Scientist: The target is a DUF1016 N-terminal domain-containing protein from Gammaproteobacteria, or perhaps one domain of it: MEKEKHIAINEHQLVGEISQLIQTSKQRVAVTVNAELTLLYWHIGQRINQHILNNERAEYGKEVIKNLSKSLTEQFGKGWGKRHLSYLMQFAAAFPDPKIVHTLCAQLSWSHFKLIIAVDDPIKRDFYTTMAAQERWSVRTLDNRIGSLLFERTAISKILAKN

The starting design is an 85-residue minibinder: MTEEEEERRRRRILRLARRVLREAAARNGLSPDEVRILEDALFRLARWFADDPVEDFEEHVIMFLSVQFPGDPRAANRFADLVEQ

Modelled complex:
């Protein structure tokens, strides 16, 4: 009973913190540019990850995501499903440096990031992130390059050329 | 889906989003200047996602509406319902 009350209080606090992040983002720029919305996603993911890390139970994370999705959907409407929250968490985990993510959000859309965070190898993620930003790849191009294993082909080609 | 069909769907998404945004703004007592700022933000969002898949554009419009009217979930919900029709 005490554990359940403590968990409910922590989840209520998390909803409040996320609601405040949304309010601050809206107020800071009366305009939602892609970079600001994508950066808001990063901050939400960061806050969820930090909240779960501060609780040592693995099962707590699943309960938090389920309850958070329900609360945010009630407050803000459609768009706050568990899958979306999972993407936000993966985004924040994949890009821990806020200065780097701030720069990337000005260059890449959320659609780019969804593709990039699905790449599990950090070295591969950095390759595709850097190339997509530098070469100004469309989301379709990025998807095609990932699907055709460009990173692996490039790494193999460099090895063969040295030999 | 053809490029022409995708463009038609984008125009429909934008038209519906603008309608829902005006409805929600009126419901929440926003001034004409505030409405103009939000409509300009919606058009900038549409330009940013012009080259992205249309499904991703739709998803971003839902999220845009959801964050503009805290405590009024009807904006995102109504847009999603209208797009489904």
């Amino acid at each position: 009973m005490e554990k359940e009350k403590h968990i409910a209080i922590n989840e209520h606090q998390l909803v409040g913190e996320i609601s405040q992040l949304i309010q601050t983002s809206k107020q800071r720029v009366a305009v939602t540019v892609n970079a600001e919305l994508t950066l808001l996603y990063w901050h939400i993911g960061q806050r969820i990850n930090q909240h779960i890390l501060n609780n040592e139970r693995a099962e707590y994370g699943k309960e938090v995501i389920k309850n958070l999705s329900k609360s945010l959907t009630e407050q803000f409407g459609k768009g706050w499903g568990k899958r979306h929250l999972s993407y936000l968490m993966q985004f924040a985990a994949a890009f821990p440096d806020p200065k780097i993510v701030h720069t990337l959000c000005a260059q890449l859309s959320w659609s780019h990031f969804k593709l990039i965070i699905a790449v599990d190898d950090p070295i591969k993620r950095d390759f595709y992130t850097t190339m997509a930003a530098q070469e100004r790849w469309s989301v379709r191009t990025l998807d095609n390059r990932i699907g055709s294993l460009l990173f692996e082909r490039t790494a193999i080609s460099k090895i063969l050329a040295k030999n | 889906m053809t490029e022409e069909e995708e463009e038609r769907r984008r125009r429909r998404i934008l038209r519906l989003a603008r309608r829902v945004l005006r409805e929600a703004a009126a419901r929440n007592g926003l001034s004409p200047d505030e409405v103009r700022i939000l409509e300009d933000a919606l058009f900038r969002l549409a330009r940013w996602f012009a080259d992205d898949p249309v499904e991703d554009f739709e998803e971003h419009v839902i999220m845009f509406l959801s964050v503009q009217f805290p405590g009024d979930p009807r904006a995102a919900n109504r847009f999603a319902d209208l797009v489904e029709q």

How does it sit?

Colleague: The structures and binding effects here are all computed, not measured. Binder helix 3 lies across the middle of the site, with M63 against target Y41, G79, W80 and H84, while binder D56 and E59 form salt bridges with target K114. On one side, W48 of binder helix 2 rests on target N34, Q107 and S109. On the other, binder helix 4 meets the target loop around K78.

Scientist: Is binding impaired by A41→V, D56→E and P70→R together?

Colleague: Yes, the prediction is severely impaired. In binder helix 2, V41 reaches target V33. E56 keeps the salt bridge to target K114 but loses aspartate's hydrogen bond to S111, perhaps because it is too long. R70, in a binder loop, brings a positive charge close to target K26, which probably repels it. Either drawback could matter, and the starting design remains the current lead.

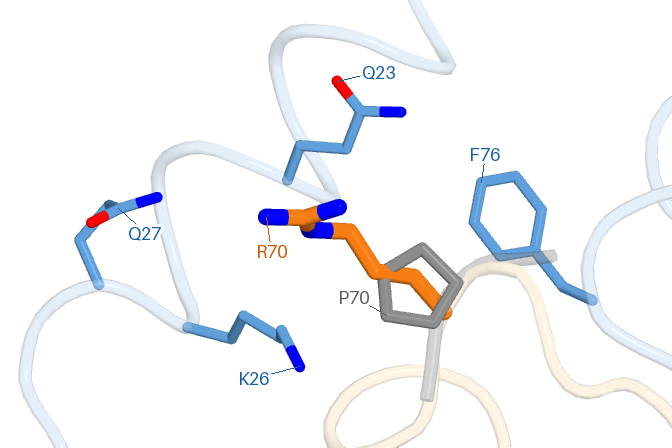
P70→R near target Q23, K26 and F76, with the old side chain gray, the new one orange and target residues blue. Here and below, any dashes link polar atoms that lie close in one sampled model; only those that persist from model to model count as bonds in the text.

Scientist: Rate R44→E, D56→A and A76→E: helps, hurts, or neutral?

Colleague: Hurts badly, by prediction, and the set is dropped. The variant has no reliable placement, so I can only reason from the old contacts. Binder R44 has no lasting partner, but alanine cannot replace D56's bonds to target S111 and K114. Glutamate may also fit poorly where A76, in binder helix 4, lies against target G77.

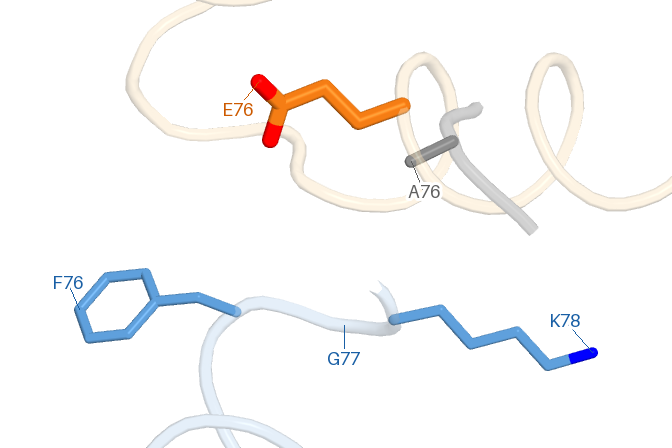
A76→E beside target F76, G77 and K78.

Scientist: Good or bad for binding: A41→Y with A80→V?

Colleague: Neither, as modelled. The binder's new tyrosine reaches target V33, whereas alanine only grazes T32, and binder V80 leans on target K78 as alanine does. Binder W48 loses its hydrogen bond to target N34. The extra bulk seems tolerated without a net gain, so the current lead stays.

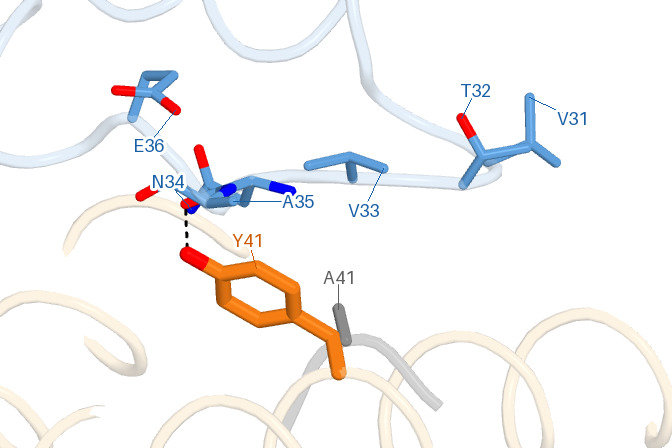
A41→Y alongside target T32, V33 and N34.

Scientist: Judge the I62→L variant: does binding drop?

Colleague: No, predicted binding climbs, and this becomes the current lead. Both side chains sit in binder helix 3 against target K78, whose long carbon stem offers a nonpolar surface. Binder H60 gains a hydrogen bond to target S111, while W48 leaves target S109. The contacts don't clearly explain the gain, though leucine generally suits a helix better than isoleucine, which branches next to the backbone.

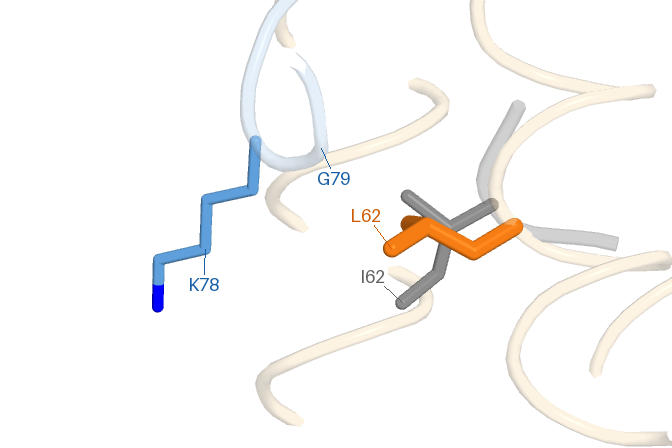
I62→L next to target K78 and G79.

Scientist: What would you expect from P70→A?

Colleague: Expect roughly unchanged binding. In the current lead, this loop proline touches target K26 and F76. Alanine keeps only F76, while binder V67 takes up K26 and binder G71 loses its backbone hydrogen bond to target Q75. The proline ring appears dispensable, but the mutation isn't adopted this round.

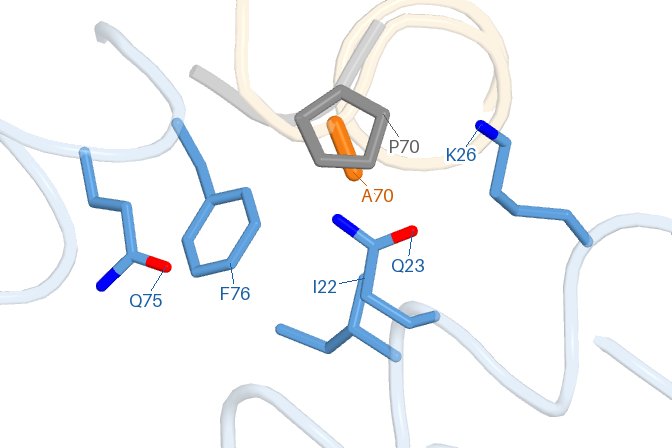
P70→A with target K26, Q75 and F76.

Scientist: Does E59→H with A75→V enhance binding?

Colleague: No, it reduces predicted binding, so neither is kept here. Position 59 in binder helix 3 trades its salt bridge to target K114 for contact with target H84, and binder D56 stops nestling against target S111. Position 75 in binder helix 4 has no persistent target contact either way. The lost charge pair could be the cost, but so could valine's poorer fit in a helix.

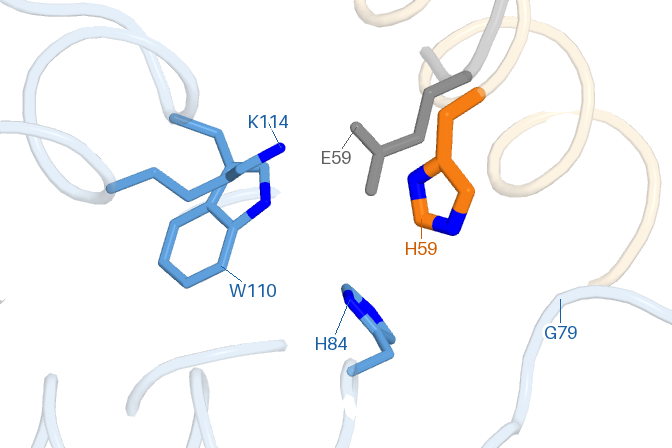
E59→H among target G79, H84 and K114.

Scientist: Is binding impaired by D52→A, E59→H and P70→A?

Colleague: Not at all; it's predicted to be enhanced, and all three enter the current lead. Binder loop residue 52 gives up its hydrogen bond to target S111, while neighboring D51 gains contact with target S138. Binder H59 again loses the K114 bridge and touches target H84, but now also hydrogen-bonds to the backbone of target G79. Binder A70 retains target F76.

Scientist: So which mutation matters?

Colleague: They can't be separated. P70→A alone is neutral, and E59→H fares worse alongside A75→V. Histidine may pay off only when its surroundings let it reach that backbone.

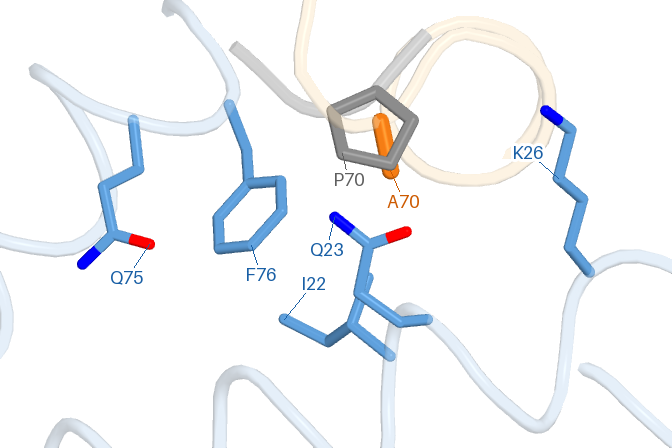
P70→A in the vicinity of target Q23, K26 and F76.

Scientist: Rate F43→G with H60→N.

Colleague: Helps, according to the predictions, and the pair joins the current lead. In binder helix 3, the smaller N60 preserves histidine's hydrogen bond to target Y41 and its contact with L37, but withdraws from W110. Binder F49 now meets that tryptophan, so asparagine may be making room. Position 43 in binder helix 2 stays clear of the target, though an indirect effect of glycine remains possible.

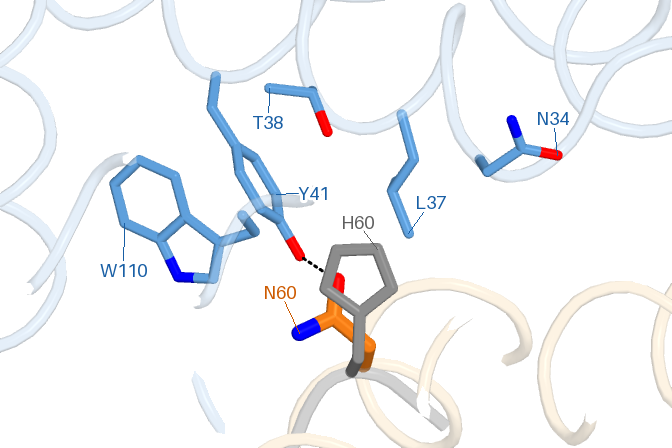
H60→N facing target L37, Y41 and W110.

Scientist: Good or bad: V67→K, D72→Y and A76→L?

Colleague: Very bad in the model, with no dependable bound arrangement, so they are discarded. In the current lead, binder V67 meets target V29, a nonpolar setting that probably disfavors lysine. Binder A76 lies against target G77, where leucine might not fit, and binder loop residue D72 only brushes target Q75. No single culprit is established.

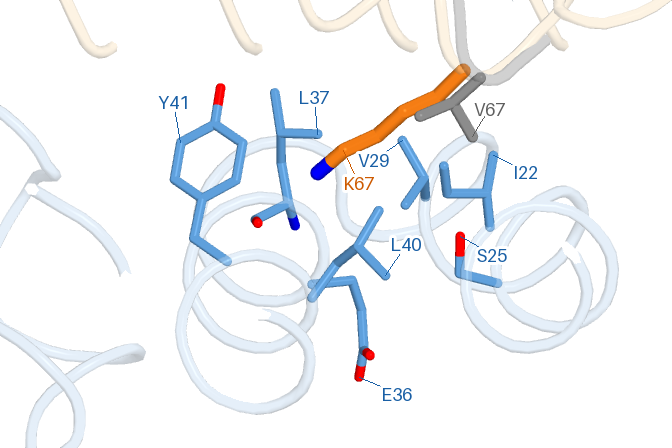
V67→K, laid onto the earlier design's pose, near target I22, V29 and L40.

Scientist: Judge Q68→W, G71→Q and P73→L: does binding drop?

Colleague: Yes, predicted binding drops sharply, and the current lead stands. Binder Q68, late in helix 3, hydrogen-bonds to the backbone of target K26. Tryptophan stays near K26 but cannot reproduce that side-chain amide. Binder Q71 loses glycine's faint contact with target Q75 and F76, while L73 touches both, as proline does. Binder M63 and S66 also ease away from target L37 and W80, respectively. Replacing glycine and proline may distort the turn into helix 4.

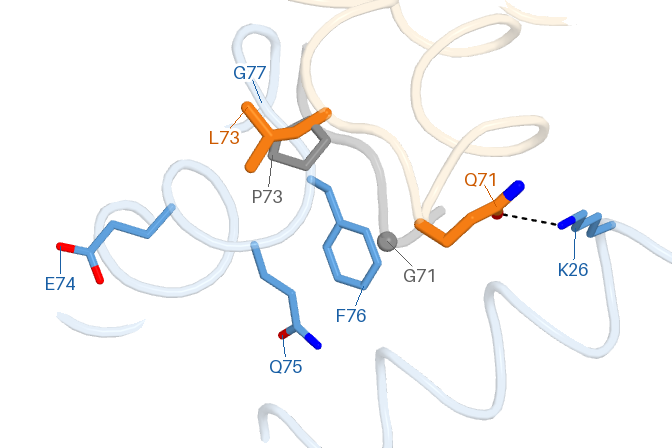
P73→L and G71→Q with target K26, Q75 and F76.

Scientist: What would you expect from H59→K with N77→T?

Colleague: Expect much weaker binding; the variant finds no convincing position and is set aside. Binder H59 and N77 hydrogen-bond to the backbone of target G79 and K78, respectively, so both mutations disturb the hold on one loop. Threonine may be too short to reach, and lysine may be repelled by target K114.

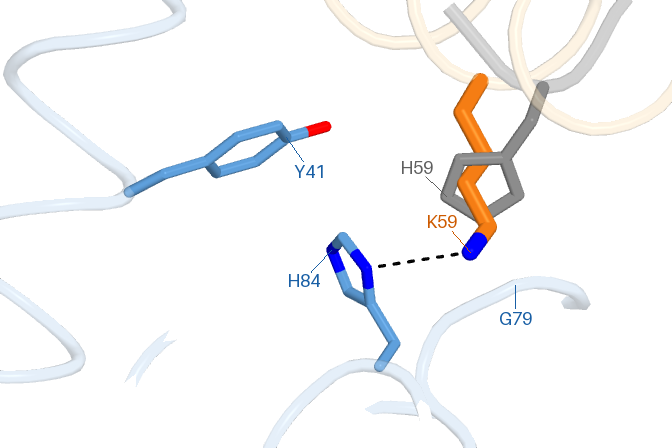
H59→K near target Y41, G79 and H84.

Scientist: Does W48→K with H59→E enhance binding?

Colleague: No, it greatly reduces predicted binding, so the current lead is unchanged. Binder W48 spreads over target N34, Q107, L108 and S109, whereas lysine retains only N34. Binder E59 recovers the bridge to target K114 but gives up G79 and H84. Since glutamate works in the earlier designs, I suspect the loss of the broad ring, though this round doesn't isolate it.

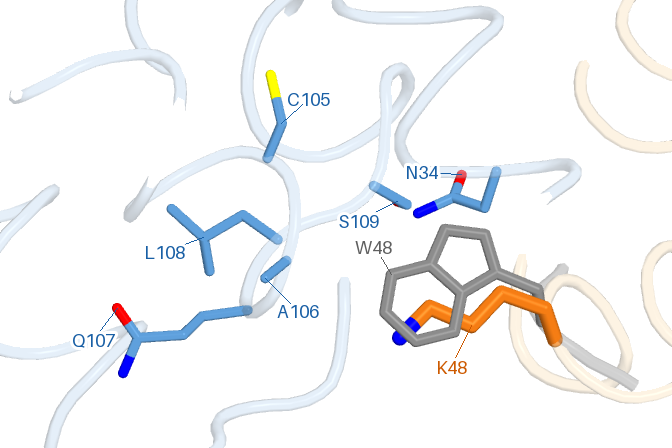
W48→K with target N34, Q107, L108 and S109.

Scientist: Is binding impaired by A52→N with S66→W?

Colleague: Yes, heavily impaired in the prediction, and neither is retained. Binder N52 restores a hydrogen bond to target S111. In binder helix 3, W66 spreads across target Y41, F76, K78, G79 and W80 and bonds to the K78 backbone, but loses serine's hydrogen bonds to W80 and the F76 backbone. Binder R44 and D51 lose their bonds to the target backbone too. Despite its broader contact, the ring may be wedging the binder out of place.

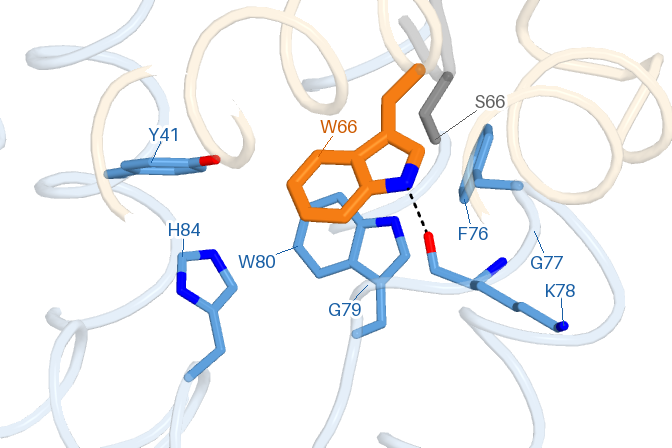
S66→W amid target Y41, F76, K78 and W80.

Scientist: Rate L62→R, M63→N and A76→K.

Colleague: Hurts greatly, as computed, leaving no trustworthy complex and the same current lead. Binder L62 rests on target K78 and G79, and A76 on target G77, so positive charges at these positions probably clash with K78. Binder M63 fills a largely nonpolar patch formed by target L37, Y41, G79 and W80, which short, polar asparagine seems ill suited to cover.

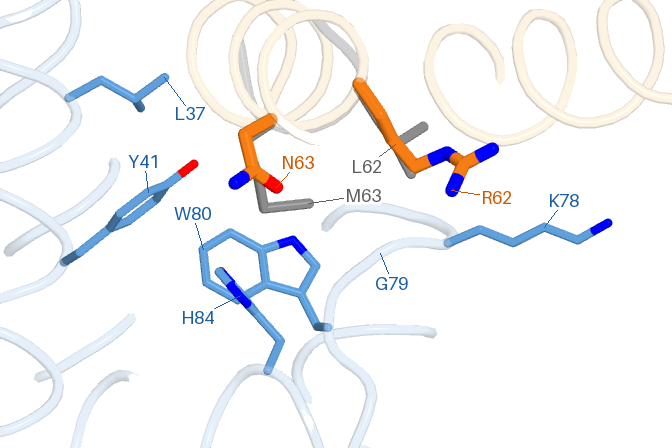
M63→N and L62→R, laid onto the earlier design's pose, with target L37, Y41, K78 and W80.

Scientist: Good or bad: F49→K, P73→A and A80→I?

Colleague: Bad for predicted binding, so they aren't carried forward. In binder helix 2, K49 keeps target S109 but exchanges the aromatic contact with W110 for H112. In helix 4, A73 keeps target F76 but loses Q75, and I80 still touches target K78. Binder N60 also loses its hydrogen bond to target Y41. Poorer coverage of W110 is a plausible cause, but only one of several.

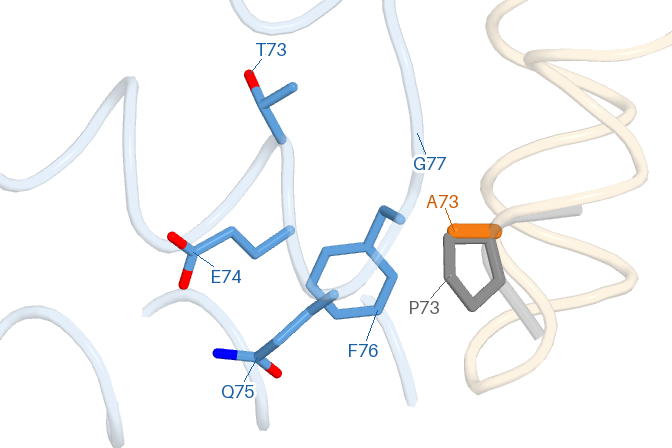
P73→A beside target Q75, F76 and G77.

Scientist: Which design comes out best overall?

Colleague: The one carrying F43→G, D52→A, E59→H, H60→N, I62→L and P70→A. Its predicted binding is far better than the start's, and its interface is modelled with confidence. Its sequence: MTEEEEERRRRRILRLARRVLREAAARNGLSPDEVRILEDALGRLARWFADAPVEDFEHNVLMFLSVQFAGDPRAANRFADLVEQ

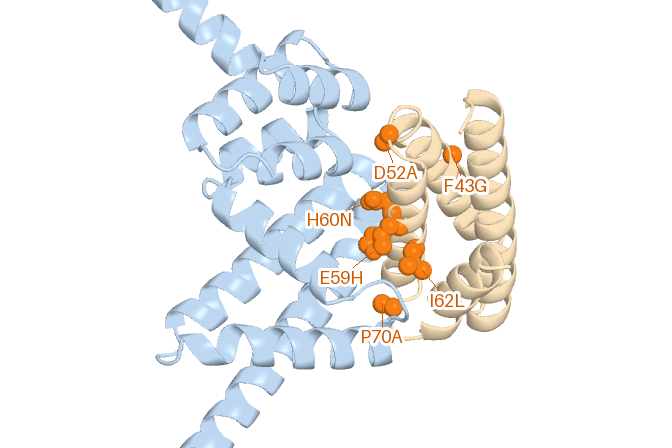
The final complex, with the target pale blue, the binder pale orange and side chains differing from the start as orange spheres.

Scientist: What does this target want from a binder?

Colleague: The predictions favor a nonpolar center on binder helix 3: methionine at 63 against target L37, Y41 and W80, leucine at 62 along target K78, and F64 and V67 against target V29. Binder W48 and F49 add aromatic cover from target Q107 to W110.

Around that center, they favor well-placed polar groups: binder D56 for target S111 and K114, N60 for Y41, and a small S66 for W80. Binder H59 and N77 hold the backbone of the target's K78 loop, and binder D81 pairs with its lysine. Alanine serves at binder positions 52, 70 and 76.

They argue against positive charge near target K26, K78 or K114, lysine in place of the nonpolar anchors, bulk at binder 66 or 76, and wholesale changes to the turn into helix 4. Those warnings are inferences from combined mutations, and only I62→L improves predicted binding on its own.